# Antibody mutations against a Chitinophagaceae LuxR family transcriptional regulator

Target sequence: MQTTATNRIETSLSSLSPREVEILYWIAEGKGSKEIAATLHLSVHTVQKHTKNIYRKLDVHNKIEALNKTKWLIASLYRNRN

Starting antibody Fv, numbered sequentially along each chain: VH: QVQLQESGPGLVKPSETLSLTCTVSGGSIRGRPWTWIRQPPGKGLEWIGYILAPEYAVYNPSLKSRVTISVDTSKSQFSLKLSSVTAADTAVYYCATNTDPRSPYGGPMDVWGHGTTVTVSS VL: DIQMTQSPSSVSASVGDRVTITCRASQGIDSELAWYQQKPGKAPKLLIYAASRLQSGVPSRFSGSGSGTDFTLTISSLQPEDFATYYCQQAYSLPLTFGQGTKVEIK

Structure prediction before any mutation:
């Protein structure tokens, strides 16, 4: 038996909104706040606030830590793309 | 066009588990936030939770201990289970999703099912 | 949780009237707000997203405005098919929450 990534991941990430997941997805694609804002038709300020909320919810302080903690989610989203 | 249809028993006894299925047609079930919302009679709308992938579902904290949302991509279905129901769980249950290609995860809920009424009664 | 408060709870209006519905968030949600129309026995229908963006297929007499905490849905000239209940919904933070609704009814 293994501790499944799904079980641990769901517990640690159960508070991300669909918008926050989407912004995290684009961060993982290497986009900065300005690019994300343009893609999603949001202000840069709004993207930065969501990014701050993502870091707070994940209990991390920067992009590298956030991506390390969520790589399984990003991989899952890639596997489930249209 | 993506279309959604809820199905399941309309009457559930108190303390039992409410179980609903949403069938997806006219598009892929992949890559979208599959959402459940409910509306008690004569009242407003309550978000229950959503699922993005078999391994990633997020729930309203008010229901989290009793709710499970799951997806079966091979059947193009996602489901809701709500355990230990009471009369307070009587509502119309809707499934919904976002189909905006520019914002596949965070876009608005632009497609809804027709709703199915669930009554919790002895 | 972010509470969404709509006003008025109901409005009586005639065909051709300008109708304005407001929605206030208990904390800032930037522009992450949607408006839905719901007729009796039907599912909600998306009208406006991102506070001011008109959903495809929605008549241009509907418009939305606002950011932060105060938002408005406007129907510039009410039509017979617009008698319904309207809900705002914030998409900024979980849990996603709806306003309590505003019923637009025949005067």
């Amino acid at each position: 038996m293994q501790t499944t990534a799904t079980n641990r991941i769901e517990t640690s990430l159960s508070s991300l909104s669909p918008r926050e997941v989407e912004i995290l997805y684009w961060i993982a694609e290497g986009k900065g706040s300005k690019e994300i804002a343009a893609t999603l038709h949001l202000s840069v300020h709004t993207v930065q606030k969501h990014t701050k909320n993502i870091y707070r919810k994940l209990d991390v302080h920067n992009k590298i830590e956030a991506l390390n903690k969520t790589k399984w989610l990003i991989a899952s989203l890639y596997r489930n793309r249209n | 066009q993506v279309q959604l249809q809820e199905s399941g028993p309309g009457l559930v006894k108190p303390s039992e588990t409410l179980s609903l299925t949403c069938t997806v047609s006219g598009g892929s079930i992949r890559g979208r936030p599959w959402t459940w919302i409910r509306q008690p009679p004569g009242k407003g709308l309550e978000w229950i939770g959503y699922i993005l992938a078999p391994e990633y579902a997020v729930y309203n904290p008010s229901l989290k201990s009793r709710v499970t949302i799951s997806v079966d991509t091979s059947k193009s279905q996602f489901s809701l289970k709500l355990s230990s129901v009471t009369a307070a769980d009587t509502a119309v249950y809707y499934c919904a999703t976002n189909t905006d290609p520019r914002s596949p995860y965070g876009g608005p809920m632009d497609v809804w099912g027709h709703g199915t009424t669930v009554t919790v009664s002895s | 949780d972010i509470q969404m408060t709509q006003s008025p709870s109901s409005v009586s209006a005639s065909v051709g009237d300008r109708v304005t519905i407001t929605c206030r968030a208990s904390q800032g949600i930037d522009s992450e707000l949607a408006w839905y129309q719901q007729k009796p026995g039907k599912a909600p229908k998306l009208l406006i997203y991102a506070a001011s963006r008109l959903q495809s297929g929605v008549p241009s007499r509907f418009s939305g405005s606002g950011s932060g905490t105060d938002f408005t849905l406007t129907i510039s000239s009410l039509q017979p098919e617009d008698f319904a209940t309207y809900y705002c919904q914030q998409a900024y933070s979980l849990p996603l929450t709806f306003g309590q609704g505003t019923k637009v009814e025949i005067k």

Nothing here is measured in the lab: every structure and every effect on binding is a computed prediction.

## The heavy-chain loops

The starting design is the first incumbent, the best design so far. The first variant puts tyrosine in place of heavy Gly31, leucines in place of heavy Glu55 and Arg102, and glutamate in place of heavy Gly107. In that order, the old residues bond to target Asn80 through the backbone, engage target Trp72, Ser76 and Arg79, hydrogen-bond to target His41, and graze target Glu22. Predicted binding gets far worse. No reliable pose emerges, and no single mutation can be blamed.

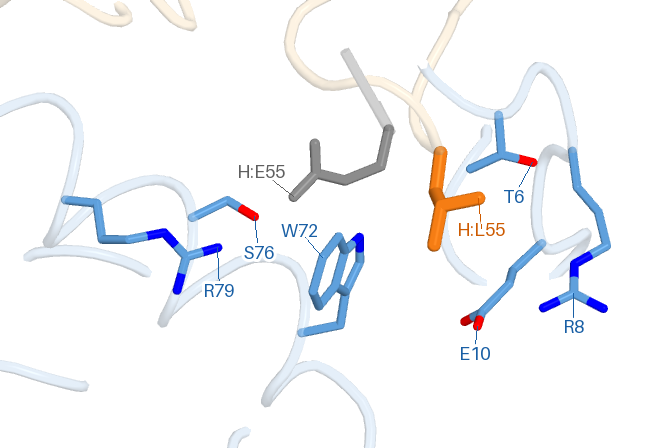
Leucine (orange) in place of heavy Glu55 (gray), with target residues including Trp72, Ser76 and Arg79 in blue. Each close-up shows one of several predicted models, with close polar atoms joined by dashes; the description keeps to bonds found in a majority of the models.

Next comes aspartate in place of heavy Tyr105, which lies against target Glu22, Tyr25 and Leu77 and bonds to Glu22 through its backbone. This variant sharply reduces predicted binding. Its placement is uncertain, but losing the ring and setting a negative charge beside Glu22 are plausible costs.

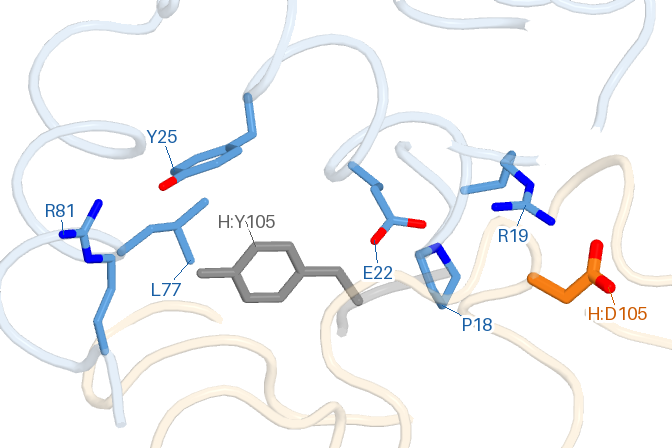
Aspartate in place of heavy Tyr105, overlaid on the earlier pose near target Glu22, Tyr25 and Leu77.

Histidine in place of the same heavy Tyr105 gives what is likely a poorer binder than the incumbent. It keeps those contacts and adds a hydrogen bond to target Glu22, while heavy Ser103 loses its own. The smaller, more polar ring may cover this patch less well.

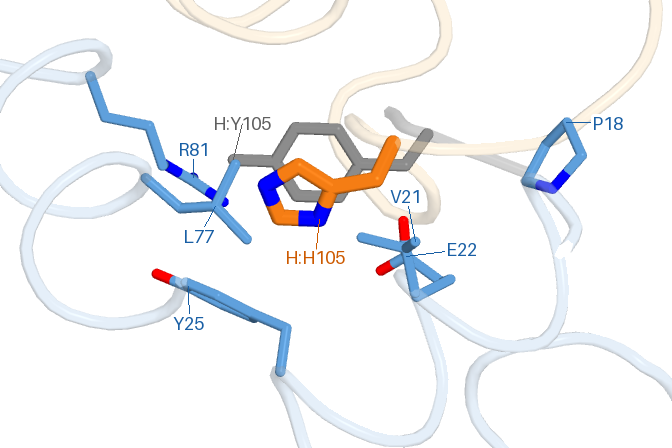
Histidine in place of heavy Tyr105, beside target Glu22, Tyr25 and Leu77.

Heavy Tyr56 rests on target Leu13, Val21, Trp72 and Leu73 and hydrogen-bonds to the Leu13 backbone. Asparagine in its place is expected to weaken binding. It retains packing only with Leu13 and bonds to target Ser76, probably leaving much of the hydrophobic patch uncovered.

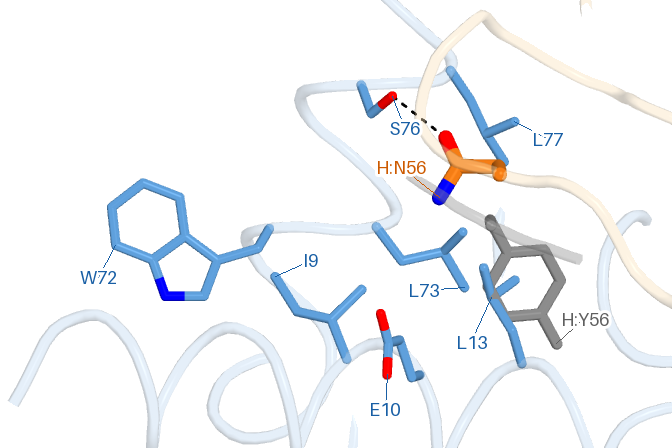
Asparagine in place of heavy Tyr56, among target Leu13, Trp72, Leu73 and Ser76.

Heavy Ser103 hydrogen-bonds to target Arg19 and Glu22. The computed effect of tryptophan in its place is a reduction in binding. The ring settles against target Leu40 and His41, which apparently does not repay the lost polar bonds.

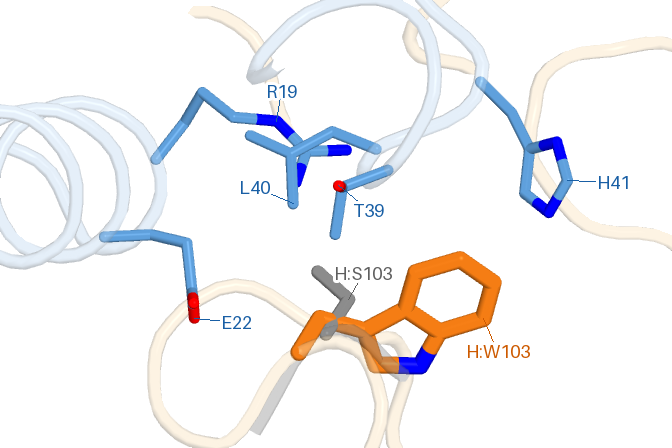
Tryptophan in place of heavy Ser103, with target Arg19, Glu22, Leu40 and His41.

## Light CDR3 and the neighbouring heavy loops

Light Ser93 makes no lasting target contact. With aspartate in its place, predicted binding gets better, and this variant becomes the incumbent. A new salt bridge to target Lys57 seems to outweigh the like charge of nearby target Glu20.

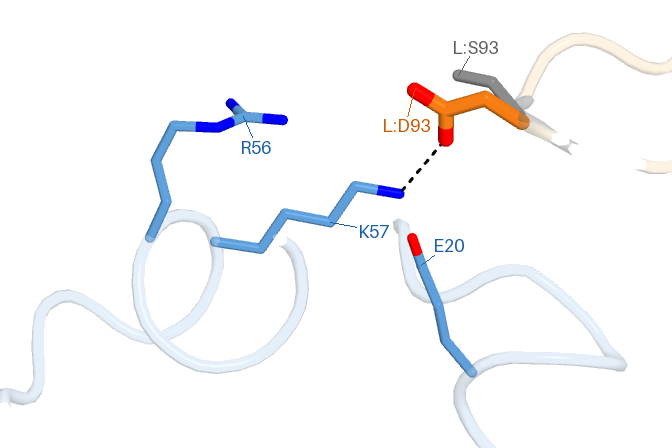
Aspartate in place of light Ser93, near target Glu20 and Lys57.

The next variant has glutamate in place of heavy Pro54, aspartate in place of heavy Glu55, serine in place of light Asp93 and tyrosine in place of light Leu94. Pro54 skims target Asn80, Glu55 and Asp93 form salt bridges to target Arg79 and Lys57, and Leu94 lies along target Ser15 to Ser17. Together the mutations reduce predicted binding. The pose shifts and both salt bridges disappear, a plausible but unisolated cause.

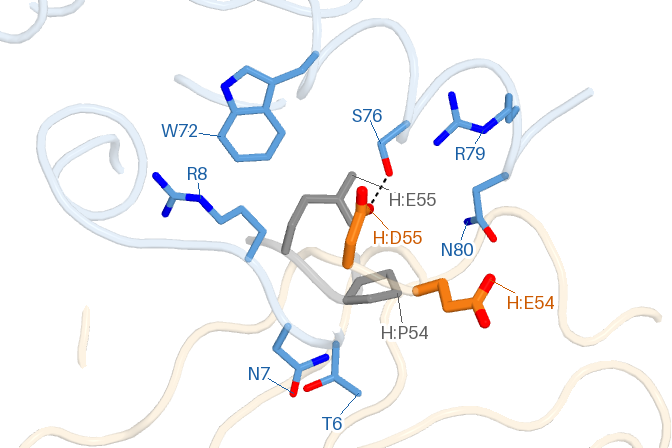
Glutamate in place of heavy Pro54 and aspartate in place of heavy Glu55, near target Thr6, Arg8, Ser76 and Arg79.

Another combines glutamate in place of heavy Tyr50, asparagine in place of heavy Tyr105, alanine in place of heavy Gly106 and valine in place of light Asp93. Tyr50 contacts target Leu16 and Pro18, the next two bond to target Glu22 through their backbones, and Asp93 pairs with target Lys57. This is likely a far poorer binder. Without a dependable pose, the loss cannot be apportioned.

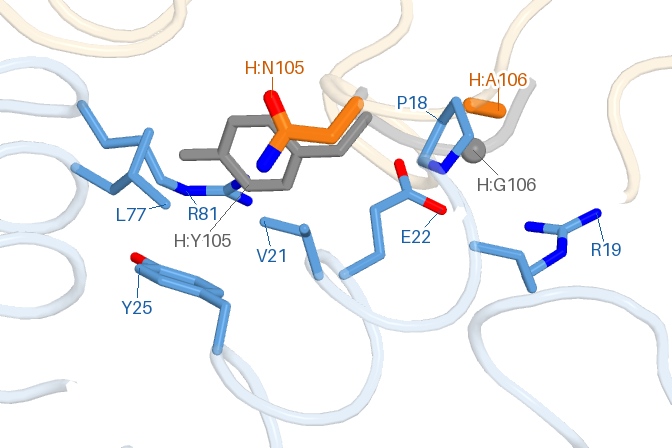
Asparagine in place of heavy Tyr105 and alanine in place of heavy Gly106, with target Pro18, Glu22 and Tyr25.

Arginine in place of heavy Tyr56, the ring covering target Leu13, Val21, Trp72 and Leu73, is predicted to make binding much weaker. It only brushes the target, and heavy Glu55 loses its salt bridge to target Arg79. Like asparagine, it appears too polar for this patch.

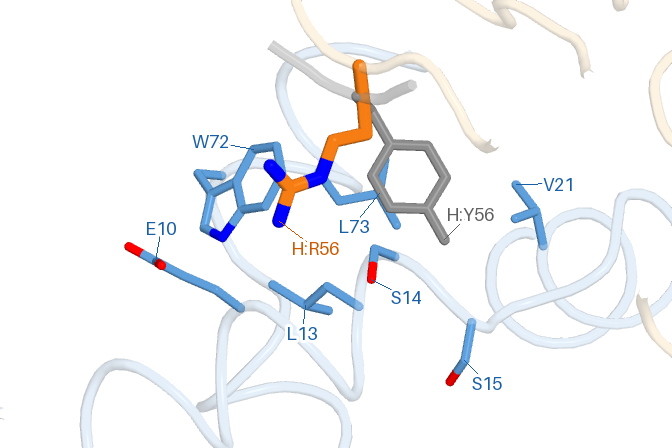
Arginine in place of heavy Tyr56, near target Leu13, Val21, Trp72 and Leu73.

## The light-chain face and its surroundings

Light Ala50 has no steady hold on the target. The modelled effect of valine in its place is an improvement, making this the incumbent. Valine merely grazes target Arg19 and Leu40 to Leu42, while heavy Pro104 and Tyr105 gain packing on target Arg81 and Val21. These contacts do not clearly explain the gain.

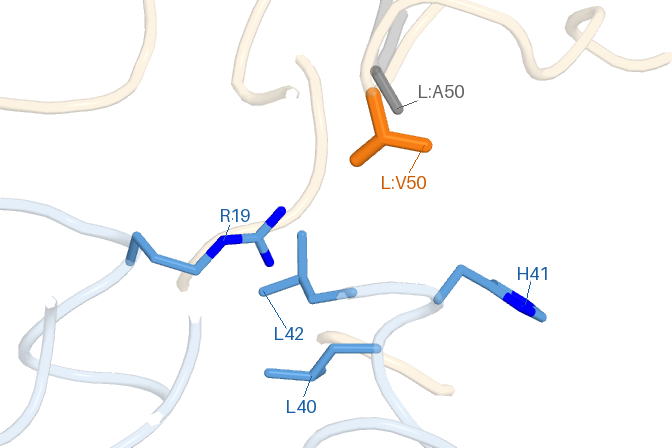
Valine in place of light Ala50, with target Arg19, Leu40, His41 and Leu42.

Tryptophan in place of heavy Tyr50 comes with serines in place of light Ala91 and Asp93 and glutamine in place of light Tyr92. The old residues respectively contact target Leu16 and Pro18, skim target Arg19, pair with target Lys57 and rest on target His50. Predicted binding gets far worse. The Leu16 bond, Lys57 bridge and His50 packing go, as does light Asp30's grip on target Thr46 and Lys49, so the cost may be shared.

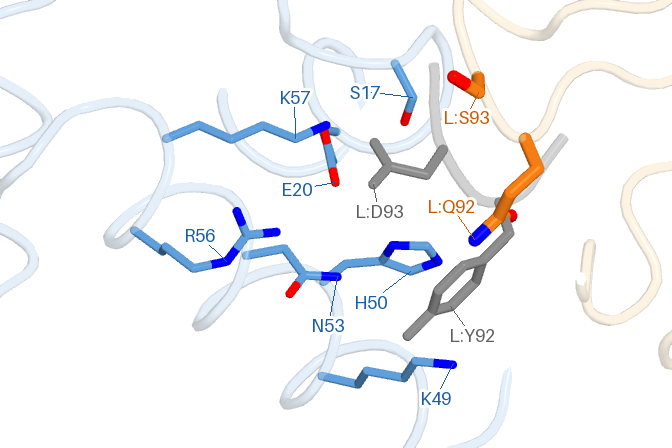
Glutamine in place of light Tyr92 and serine in place of light Asp93, near target Ser17, His50 and Lys57.

The following variant has glycines in place of heavy Pro54 and Arg102, isoleucine in place of heavy Ala57 and asparagine in place of light Ser31. Pro54 and Ala57 contact target Thr6, Arg102 now only skims target His41 and its surroundings, and Ser31 grazes target Leu42. The set does essentially nothing to predicted binding and is not kept. Heavy Ile57 meets target Ala5 and light Asn31 bonds to the His41 backbone, perhaps just trading peripheral contacts.

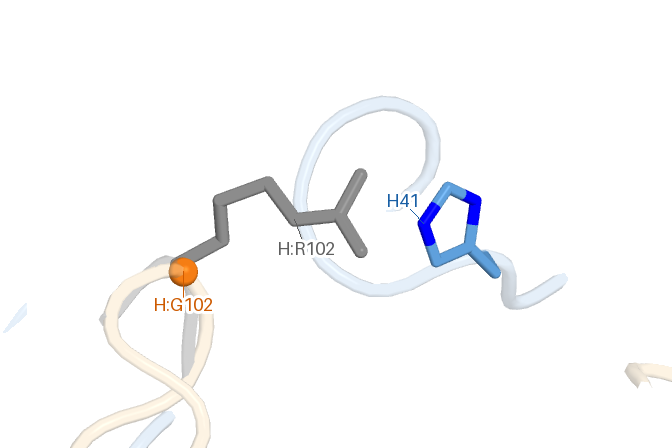
Glycine in place of heavy Arg102, beside target His41.

Light Glu32 packs against target Arg19 and His50, forming a salt bridge with the first and a hydrogen bond with the second. Tyrosine in its place likely gives a much poorer binder. The packing and hydrogen bond survive and target Leu42 is reached, so the missing charge is the probable cause.

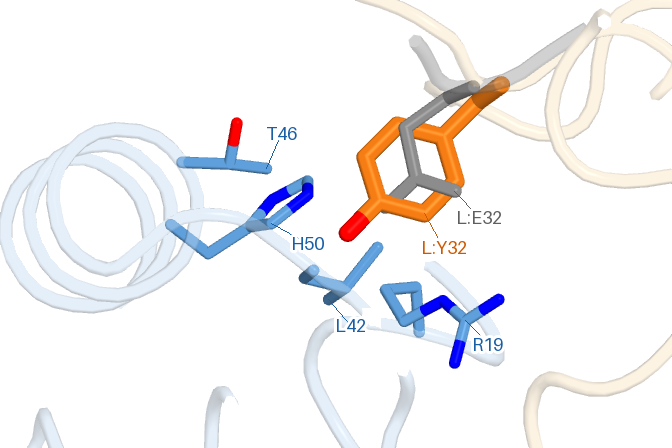
Tyrosine in place of light Glu32, among target Arg19, Leu42 and His50.

## Around target Ser76 and Arg19

Threonine in place of heavy Ala53 is combined with arginine in place of light Tyr49, asparagine in place of light Arg53 and leucine in place of light Ala91. Ala53 skims target Thr6, Ser76 and Asn80, Tyr49 has no stable contact, Arg53 leans on target His41, and Ala91 grazes target Arg19. Binding is predicted to be tighter, and all four enter the incumbent. Heavy Thr53 hydrogen-bonds to Ser76 and packs against target Ser76, Leu77 and Asn80, while the new light residues make little or no contact. Threonine's hydroxyl and methyl suit this mixed surface, but its contribution is not isolated.

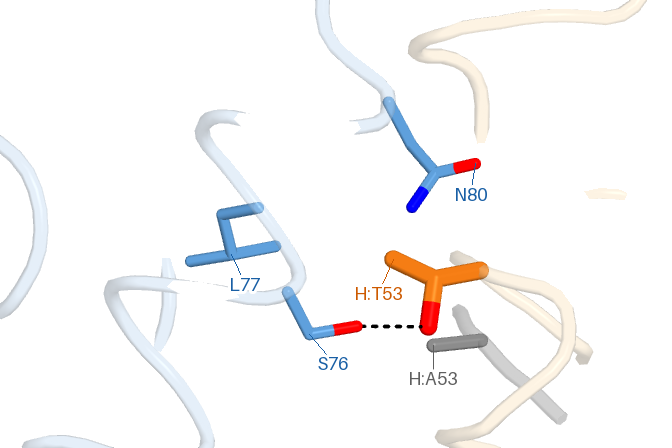
Threonine in place of heavy Ala53, with target Ser76, Leu77 and Asn80.

Next are histidine in place of heavy Arg32, serines in place of heavy Tyr105 and Gly106, and tyrosine in place of light Leu94. Arg32 brushes target Asn82, Tyr105 and Gly106 hold target Glu22, and Leu94 lines target Ser15 to Ser17. The computed effect is a reduction in binding. The serines add hydrogen bonds to target Pro18, Arg19 and Glu22, but packing on target Tyr25 and Leu77 vanishes, which may be part of the cost.

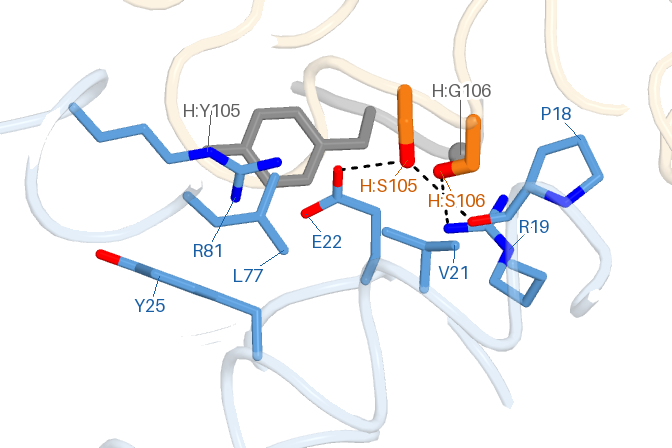
Serines in place of heavy Tyr105 and Gly106, near target Pro18, Arg19, Glu22 and Tyr25.

Heavy Gly106 bonds to target Glu22 through its backbone. With tryptophan in its place, predicted binding gets worse. The ring meets target Pro18 and Arg19, but the backbone bond is lost and light Glu32 stops packing on target Arg19 and His50, suggesting crowding.

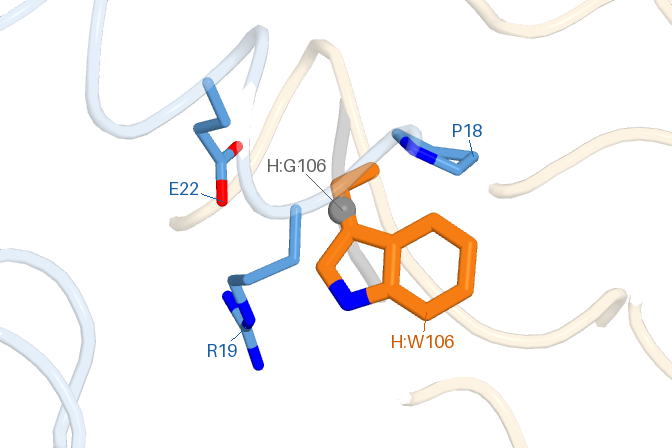
Tryptophan in place of heavy Gly106, with target Pro18, Arg19 and Glu22.

Serine in place of light Val50, which skims target Arg19, His41 and Leu42, does essentially nothing to predicted binding, so valine stays. Serine makes no persistent contact, which argues against hydrophobic packing as the source of valine's earlier gain.

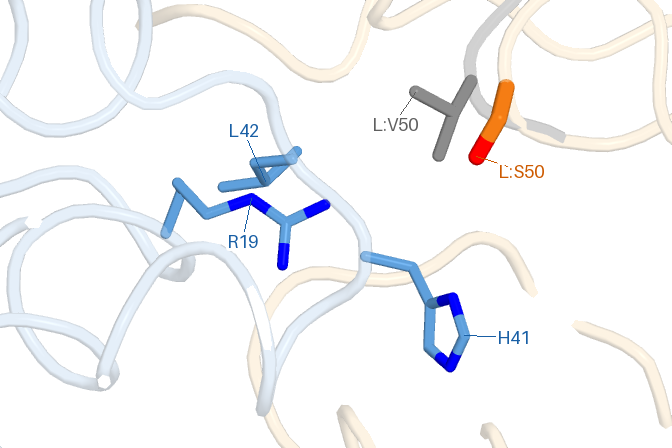
Serine in place of light Val50, near target Arg19, His41 and Leu42.

## The whole interface

The best design carries heavy Thr53 and light Arg49, Val50, Asn53, Leu91 and Asp93. It has a confidently modelled interface and is predicted to bind far better than the start.

Final sequence: VH: QVQLQESGPGLVKPSETLSLTCTVSGGSIRGRPWTWIRQPPGKGLEWIGYILTPEYAVYNPSLKSRVTISVDTSKSQFSLKLSSVTAADTAVYYCATNTDPRSPYGGPMDVWGHGTTVTVSS VL: DIQMTQSPSSVSASVGDRVTITCRASQGIDSELAWYQQKPGKAPKLLIRVASNLQSGVPSRFSGSGSGTDFTLTISSLQPEDFATYYCQQLYDLPLTFGQGTKVEIK

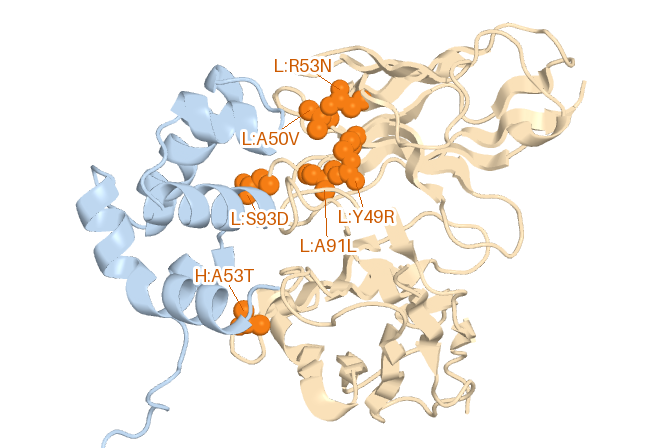
The final complex, with the target pale blue, the binder pale orange and the mutated side chains as orange spheres.

The predictions favor tyrosine at heavy 56, over the hydrophobic patch around target Leu13 and Leu73, and at heavy 105, against target Glu22, Tyr25 and Leu77. They also favor acids at light 32 and 93, paired with target Arg19 and Lys57. Near target Glu22, they prefer compact residues: serine at heavy 103 and glycine at heavy 106.

Heavy Thr53 by target Ser76, heavy Glu55 by target Arg79, and light Tyr92 and Leu94 look worth keeping, though none is tested alone. Light 50 tolerates valine or serine. The predictions disfavor smaller polar or charged substitutes for the two key tyrosines, tryptophan at heavy 103 or 106, and trading light Glu32's charge for extra packing.